# Side chains at the interface of a minibinder and a cyanobacterial NYN domain protein

An exposed methionine on a helix marks the centre of this site on the target, an NYN domain-containing protein from Cyanobacteriota. A tyrosine and a phenylalanine share its helix, and polar and charged residues surround the patch. The binder is an 83-residue minibinder. All structures and outcomes here are computed predictions, with no experimental check.

Target sequence: MQLVPRPSHSSFPENSSLGKTSQYKQLIPSDPEERVVILIDGANLFYAAMQLGMEIDYTRLLQCLTGDRSLVRAYFYTGVDRANEKQQRFLLWMRHNGFRVVSKELIQHPDGSKKADLNIEMAVDMITLSQHCDTIILLSGTGDLTYAVDHVSYRGVKIEVVSLPTMTSDSLIHVSDHFIDLTHLKPNIEKLRPAQERIPD

Starting binder sequence: GNPGSKKTTFTAKTELKDKNEYQFLARRLITKAINQAEKKLGIPKSELEEFTAGQADFDILRARIEEKGGKTYLIVSLTIEQQ

Backbone model:
Amino acid sequence: MQLVPRPSHSSFPENSSLGKTSQYKQLIPSDPEERVVILIDGANLFYAAMQLGMEIDYTRLLQCLTGDRSLVRAYFYTGVDRANEKQQRFLLWMRHNGFRVVSKELIQHPDGSKKADLNIEMAVDMITLSQHCDTIILLSGTGDLTYAVDHVSYRGVKIEVVSLPTMTSDSLIHVSDHFIDLTHLKPNIEKLRPAQERIPD
Amino acid sequence: GNPGSKKTTFTAKTELKDKNEYQFLARRLITKAINQAEKKLGIPKSELEEFTAGQADFDILRARIEEKGGKTYLIVSLTIEQQ
């Protein structure tokens, strides 16, 4: 049974008899006139994939999130390490396969980790792109985007947040129109493995 | 698994009190697991860190959530296979 996210504009819980799975699976819309933009926080998706134990098929990801709607454009936001040749080849593939890549050089922090924060870039792009779409599909969980999501939603654009509940702030969920648990999308977006590898044990 | 190979799993765990800290805590747990693997297996840290870059192999590096005693825990495991 798929959990049904509450619209950000509802202060009331869903029906308490919600053992019903029916309307709680997050339906992939079938309106071909609905224009969608997809914004992907690369770091969020990496950690979600790590938790779900899956390798992402990025073509299947776009197909699954878009459904029968009209994809305007998909954006992939990532920190980059120029010395990482594997990453550079991956990002080149992304650019040739339907993604606009927005990148920022990783910065090493005192704890030894490298990270890049692209939340401002995502917020600015969300506001700009809202003028050209009916729905924004946001693969992220950060509460730092809450204000931008709330702003865009107020202007009449539907916001679908796609992530794992364990890494998604409550404030972001509350301002979104729909929350989609990536756990439920795994069968539709993970890479298909050769048969001899599919049952390792 | 493959006959004749050996898998060693290194695990690190911390309480997840704030979902906004997930990524920060996950990075620290990955570092802890890498340090354990370097110490026990003698594999250079730089080589182990390749499993955590970009499109890491998620058969090797995993995370999970454990609910226990009303608390939520983030657990990271690093599994190294040696021939």
């Amino acid at each position: 049974m798929q959990l049904v996210p509450r619209p950000s504009h509802s202060s009331f819980p869903e029906n308490s008899s919600l053992g019903k799975t029916s309307q709680y699976k997050q339906l992939i819309p079938s309106d071909p006139e609905e224009r969608v933009v997809i914004l992907i926080d690369g770091a969020n998706l990496f950690y979600a994939a790590m938790q779900l134990g899956m390798e992402i098929d990025y073509t299947r990801l776009l197909q699954c999130l878009t459904g029968d709607r009209s994809l305007v454009r998909a954006y992939f936001y990532t920190g980059v390490d120029r010395a990482n040749e594997k990453q550079q080849r991956f990002l080149l593939w992304m650019r040739h396969n339907g993604f606009r890549v927005v990148s920022k050089e990783l910065i090493q922090h005192p704890d030894g980790s490298k990270k890049a924060d692209l939340n401002i870039e995502m917020a600015v792009d969300m506001i700009t792109l809202s003028q050209h779409c009916d729905t924004i599909i946001l693969l992220s969980g950060t509460g730092d985007l809450t204000y931008a999501v709330d702003h865009v939603s107020y202007r009449g654009v539907k916001i679908e947040v796609v992530s794992l509940p364990t890494m998604t702030s409550d404030s972001l969920i509350h301002v979104s129109d729909h929350f989609i648990d990536l756990t439920h999308l795994k069968p539709n977006i993970e890479k298909l493995r050769p048969a001899q590898e599919r049952i390792p044990d | 698994g493959n006959p004749g190979s050996k898998k060693t799993t290194f695990t690190a765990k911390t309480e997840l009190k704030d979902k906004n800290e997930y990524q920060f805590l996950a990075r620290r747990l990955i570092t802890k697991a890498i340090n354990q693997a370097e110490k026990k297996l003698g594999i250079p840290k730089s080589e182990l860190e390749e499993f955590t870059a970009g499109q890491a192999d998620f058969d090797i590096l995993r995370a999970r959530i454990e609910e226990k005693g009303g608390k939520t825990y983030l657990i990271v495991s690093l599994t190294i296979e040696q021939q």

Each variant is made from the baseline, the best design so far, and compared with it.

## The first helix and the loop after the second

The first variant changes binder glutamine 23 to asparagine in the first helix, where the glutamine rests against target Ala43 and Tyr47. For this variant, the predicted affinity declines. Asn23 keeps Tyr47 but loses Ala43, and new contacts from binder Arg27 and Ile30 do not compensate. In this background, an amide one methylene shorter may fill the space less well.

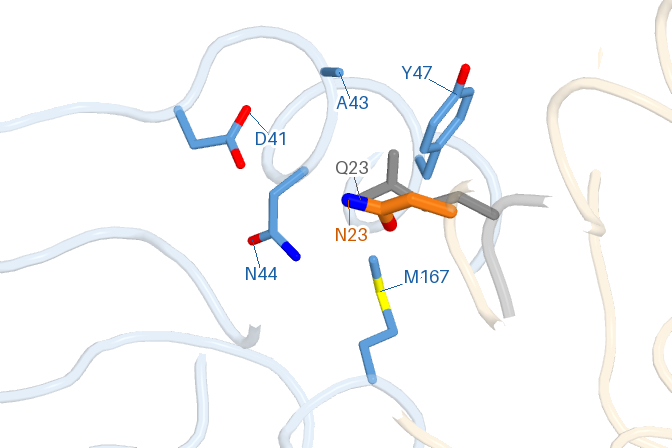
Glutamine 23 to asparagine near target Ala43, Asn44 and Tyr47, with the old side chain gray, the new one orange and target residues blue. In every panel, a dashed line is a polar contact in that particular model; the discussion ignores those that don't recur across predictions.

Alanine 53 to serine alters a binder loop residue that only grazes target Asn84. The predicted effect on binding is neutral, so the baseline stays. The new hydroxyl hydrogen-bonds to Asn84, and the serine lies against target Gln87. An exposed hydrogen bond may gain little over the bonds to water it replaces.

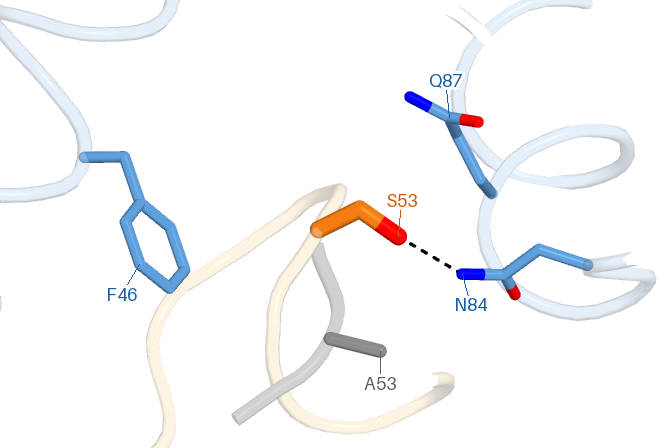
Alanine 53 to serine, with target Phe46, Asn84 and Gln87.

Isoleucine 30 to valine trims a first-helix side chain that sits on target Met50. After this substitution, the computed affinity is about the same, and isoleucine stays. Valine still reaches Met50, which probably suffices. Elsewhere, binder Gln23 gains hydrogen bonds to target Asn44, while binder Tyr22 leaves target Tyr47.

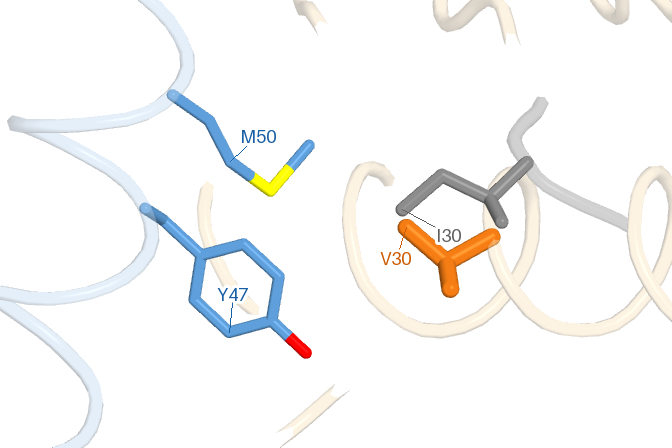
Isoleucine 30 to valine, with target Tyr47 and Met50.

Lysine 19 to leucine also falls in the first helix. The lysine forms a salt bridge with target Asp170, hydrogen-bonds to the backbone of target Pro165 and Thr168, and lies along Thr166 and Thr168. The change is predicted to be strongly destabilizing for binding and is dropped. The binder can no longer be placed reliably, so its new contacts are unknown. Leucine has neither a charge nor a side-chain donor, suggesting that the lysine's amino group anchors the helix to this target loop.

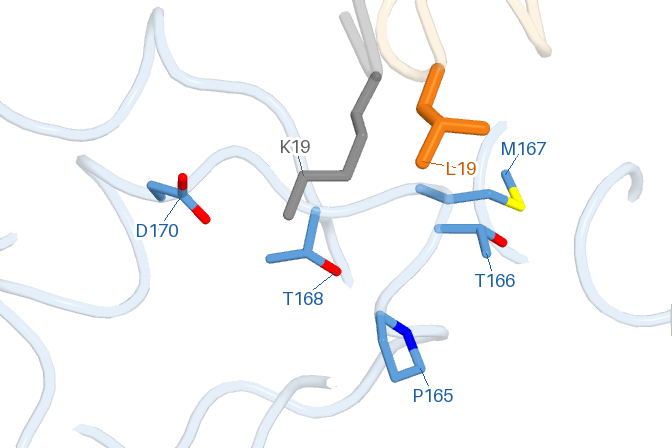
Lysine 19 to leucine, with target Pro165, Thr166, Thr168 and Asp170.

Glutamine 23 to asparagine is next paired with phenylalanine 51 to leucine in the binder's second helix. The glutamine touches target Ala43 and Tyr47, while the phenylalanine has no lasting target contact. For this pair, the modelled affinity declines. Asn23 again loses Ala43, Leu51 only brushes target Lys86, and binder Arg62 loses its hydrogen bond to the target Met50 backbone, although the first helix adds some packing. The result resembles that of asparagine alone, leaving the leucine's share unclear.

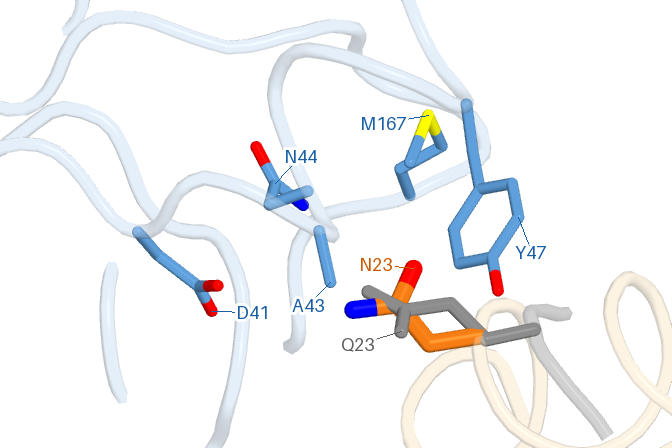
Glutamine 23 to asparagine in the paired variant, with target Ala43, Asn44 and Tyr47.

## The second strand and the charged flank

One variant combines glycine 1 to methionine, at the binder's terminus, with arginine 62 to serine in its second strand. Gly1 has no steady partner, whereas Arg62 hydrogen-bonds to the backbone of target Met50 and Gln51 and covers Gly53. The predicted binding outlook is negative. Met1 finds no partner either, Ser62 scarcely reaches Met50, and binder Ala63 and Ile65 lose packing. Arginine suits the free carbonyls at a helix end, so its removal is the likelier cause, though neither substitution is tested alone.

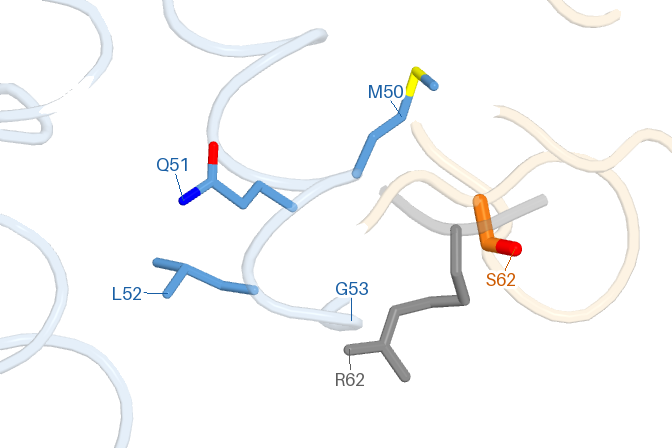
Arginine 62 to serine, with target Met50, Gln51 and Gly53.

Phenylalanine 24 to aspartate replaces a first-helix ring that makes only glancing contact with target Asp111. After this substitution, the predicted affinity is higher, and the variant becomes the baseline. Asp24 forms a salt bridge with target Lys115, and binder Arg27 engages target Ser113 and Lys115. Binder Gln23 shifts from target Ala43 to Asn44, and binder Tyr22 leaves target Tyr47. Since the Arg27 contacts also appear in poorer variants, the likelier explanation is that a charge pair replaces a largely unused hydrophobic ring.

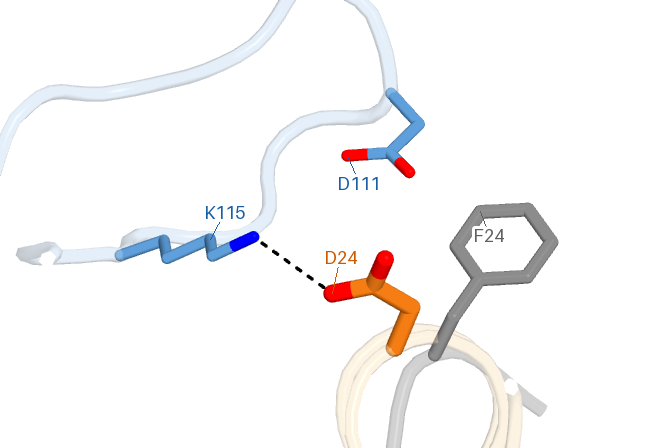
Phenylalanine 24 to aspartate, with target Asp111 and Lys115.

Alanine 56 to leucine, in the binder loop, comes with leucine 61 to valine in the second strand. Both original residues touch target Phe46, and Leu61 also meets target Met50. The computed verdict is destabilizing for binding, and neither is kept. Leu56 makes no stable contact and Val61 retains only Met50. Uncovering Phe46 probably accounts for the decline, but the two substitutions cannot be separated.

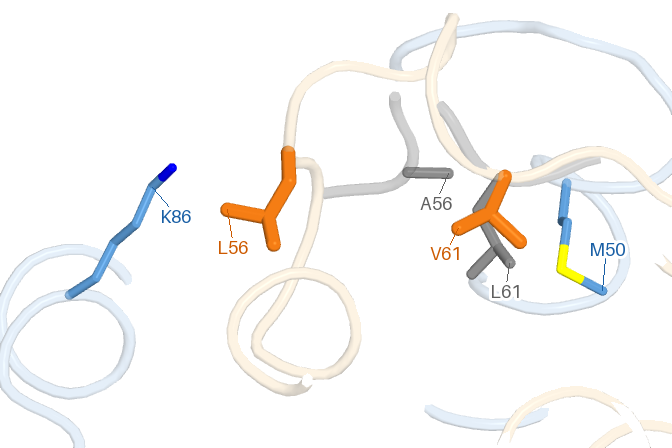
Alanine 56 to leucine and leucine 61 to valine, with the old binder laid onto the new pose beside target Met50 and Lys86.

## The polar rim

Alanine 53 to serine returns on the Asp24 baseline, where the alanine lies against target Gln87. For this variant, the expected affinity holds steady, and the baseline is unchanged. Ser53 keeps that contact and again hydrogen-bonds to target Asn44, apparently an even trade with water.

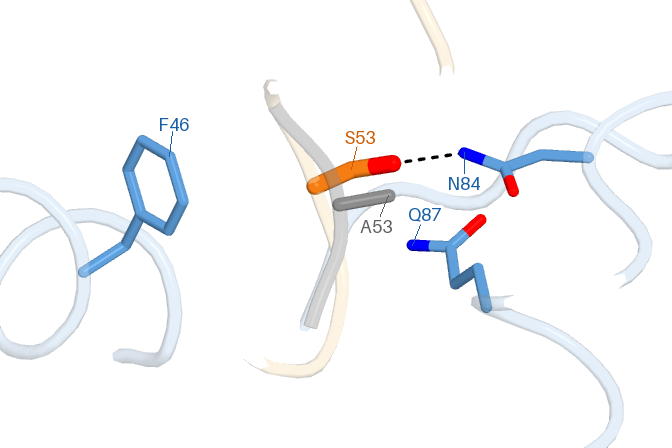
Alanine 53 to serine, beside target Phe46, Asn84 and Gln87.

Threonine 31 to histidine enlarges a first-helix residue that rests on target Ser113. The modelled binding outlook is neutral, so threonine stays. His31 touches target Gly112 and Ser113 and hydrogen-bonds to the Asp111 backbone. The cost of ordering and desolvating a larger polar side chain may cancel these additions.

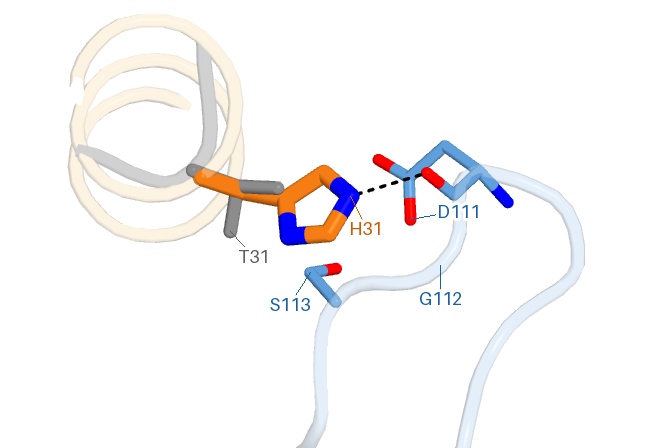
Threonine 31 to histidine, with target Asp111, Gly112 and Ser113.

Glutamate 50 to glutamine, in the binder's second helix, is combined with glycine 54 to threonine in the following loop. The glutamate skims target Asn84 and Lys86, and the glycine skims target Phe46 and Phe90. After both substitutions, the predicted affinity is about the same, and neither is carried forward. Gln50 settles against Asn84 and Thr54 against Lys86, but binder Gln55 loses its hydrogen bond to the target Ile56 backbone. The gains and the loss may offset each other.

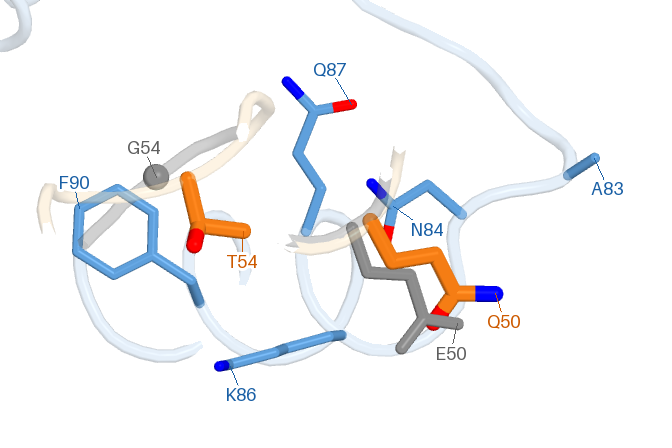
Glutamate 50 to glutamine and glycine 54 to threonine, with target Asn84, Lys86 and Phe90.

## Around the target's Tyr47

Glutamine 23 to asparagine now accompanies alanine 53 to serine. In the baseline, the glutamine touches target Asn44 and Tyr47, and the alanine touches target Gln87. The pair is predicted to be stabilizing for binding, and both enter the baseline. Asn23 keeps Tyr47, and Ser53 hydrogen-bonds to target Asn84. Binder Asn20 gains a hydrogen bond to the target Gly143 backbone, while binder Lys19 loses its bond to target Thr168.

Serine alone is neutral in these predictions, and asparagine alone is unfavorable in the starting design. The shorter amide may let the helix seat differently once Asp24 or Ser53 is present, but no variant tests it alone on the Asp24 baseline.

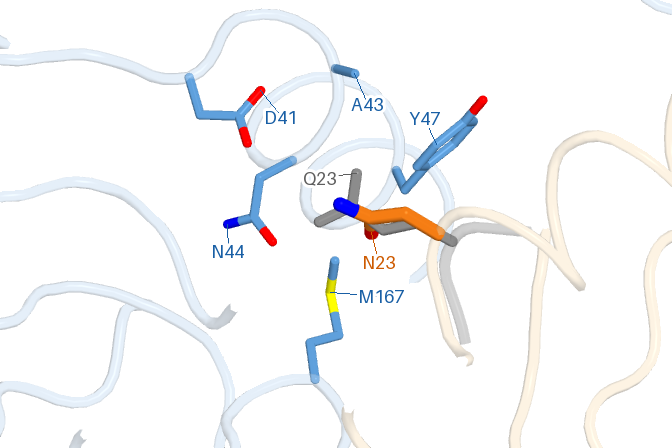
Glutamine 23 to asparagine, beside target Ala43, Asn44 and Tyr47.

Tyrosine 22 to asparagine removes a first-helix ring that hydrogen-bonds to target Gln51 and leans on target Met167. For this variant, the computed affinity holds steady, and tyrosine stays. Asn22 still touches Met167 and bonds to the target Thr166 backbone instead, so one polar contact may stand in for another. Binder Arg62 also loses its bond to target Met50, and binder Asp57 comes close to the like-charged target Glu55.

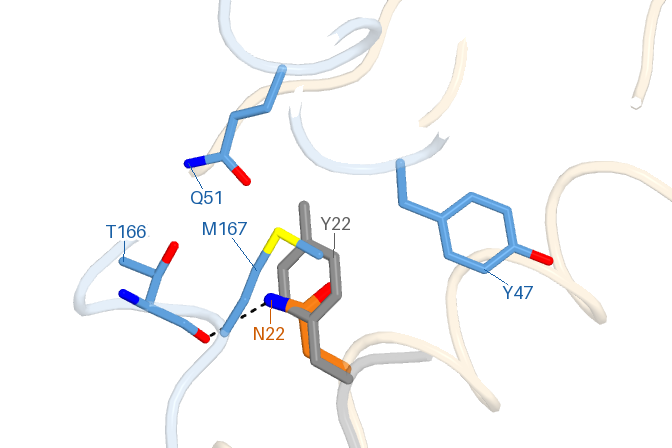
Tyrosine 22 to asparagine, with target Gln51, Thr166 and Met167.

## The outer edges of the site

Phenylalanine 58 to glutamine changes a binder loop residue lying over target Gly53 and Met54. The predicted binding outlook is positive, and this variant becomes the baseline. Gln58 keeps both contacts and adds target Arg193, while binder Lys19 regains its hydrogen bond to the target Thr168 backbone. A flexible amide probably suits this charged edge better than an aromatic ring does.

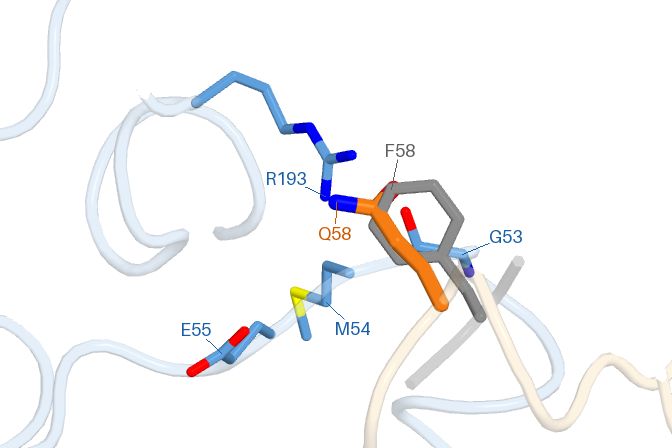
Phenylalanine 58 to glutamine, with target Gly53, Met54, Glu55 and Arg193.

Arginine 28 to valine replaces a first-helix residue that forms a salt bridge with target Asp111. After this substitution, the modelled affinity is about the same, and arginine stays. Val28 hardly reaches Asp111, suggesting that this bridge contributes little, perhaps because water screens it.

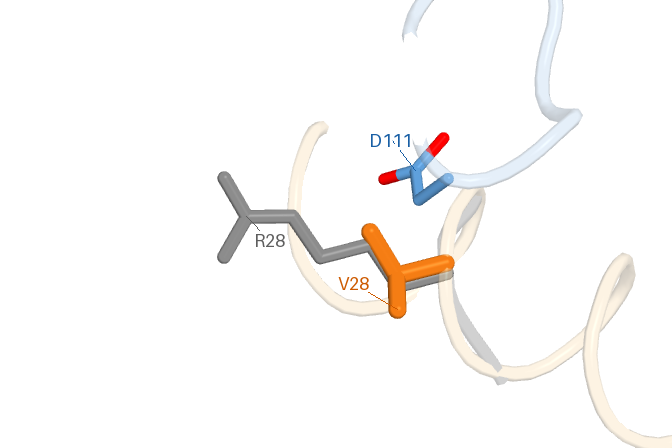
Arginine 28 to valine, with target Asp111.

Threonine 52 to glycine removes a second-helix side chain in faint contact with target Phe46. The change is computed to be destabilizing for binding and is dropped. Gly52 has no persistent contact, binder Glu49 loses its salt bridge with target Lys114, and binder Gln55 comes away from target Glu55. Glycine favors flexibility and may loosen the helix that positions these neighbours.

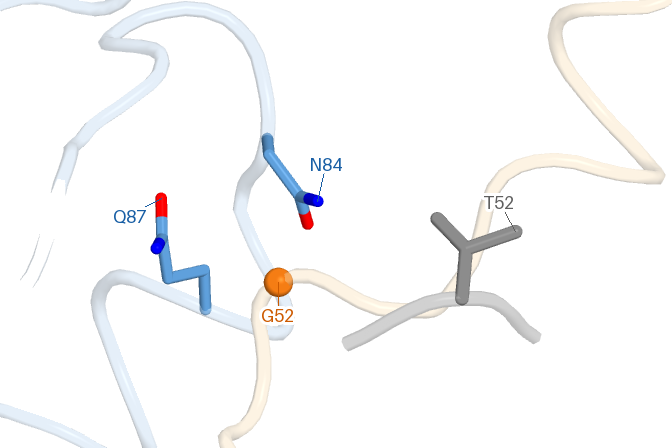
Threonine 52 to glycine, with the old binder laid onto the new pose beside target Asn84 and Gln87.

## The whole interface

The best design carries glutamine 23 to asparagine, phenylalanine 24 to aspartate, alanine 53 to serine and phenylalanine 58 to glutamine. Its predicted binding is far better than that of the start. Its interface is modelled with confidence and includes a hydrogen bond from binder Asn23 to target Asn44.

Final binder sequence: GNPGSKKTTFTAKTELKDKNEYNDLARRLITKAINQAEKKLGIPKSELEEFTSGQADQDILRARIEEKGGKTYLIVSLTIEQQ

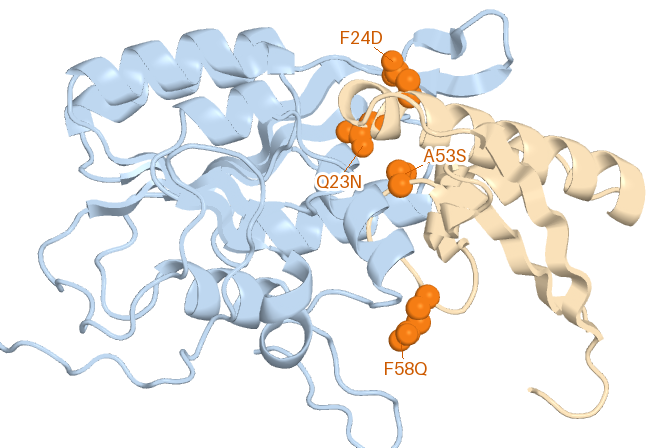
The whole final complex, with the target pale blue, the binder pale orange and side chains that differ from the start as orange spheres.

The predictions favor hydrophobic cover for target Phe46, Tyr47 and Met50, supplied by binder Ala26, Ile30, Ala56, Leu61, Ala63 and Val76. Around this core they favor long, basic binder side chains that reach the target backbone: Lys19 at the loop beside target Asp170, and probably Arg62 at the end of the central helix.

At the edges, they prefer aspartate at binder position 24, facing target Lys115, and glutamine at 58, near target Arg193, over phenylalanine at either. Binder Asn23 and Ser53 are favored as a pair in a design carrying Asp24. Binder positions 22, 28, 30 and 31 tolerate the alternatives tried, and an extra rim hydrogen bond alone brings no clear predicted gain.

The changes to avoid, on these predictions, are leucine in place of Lys19, glycine at position 52, serine at 62 in the combination tested, and the paired substitutions at 56 and 61 that uncover target Phe46.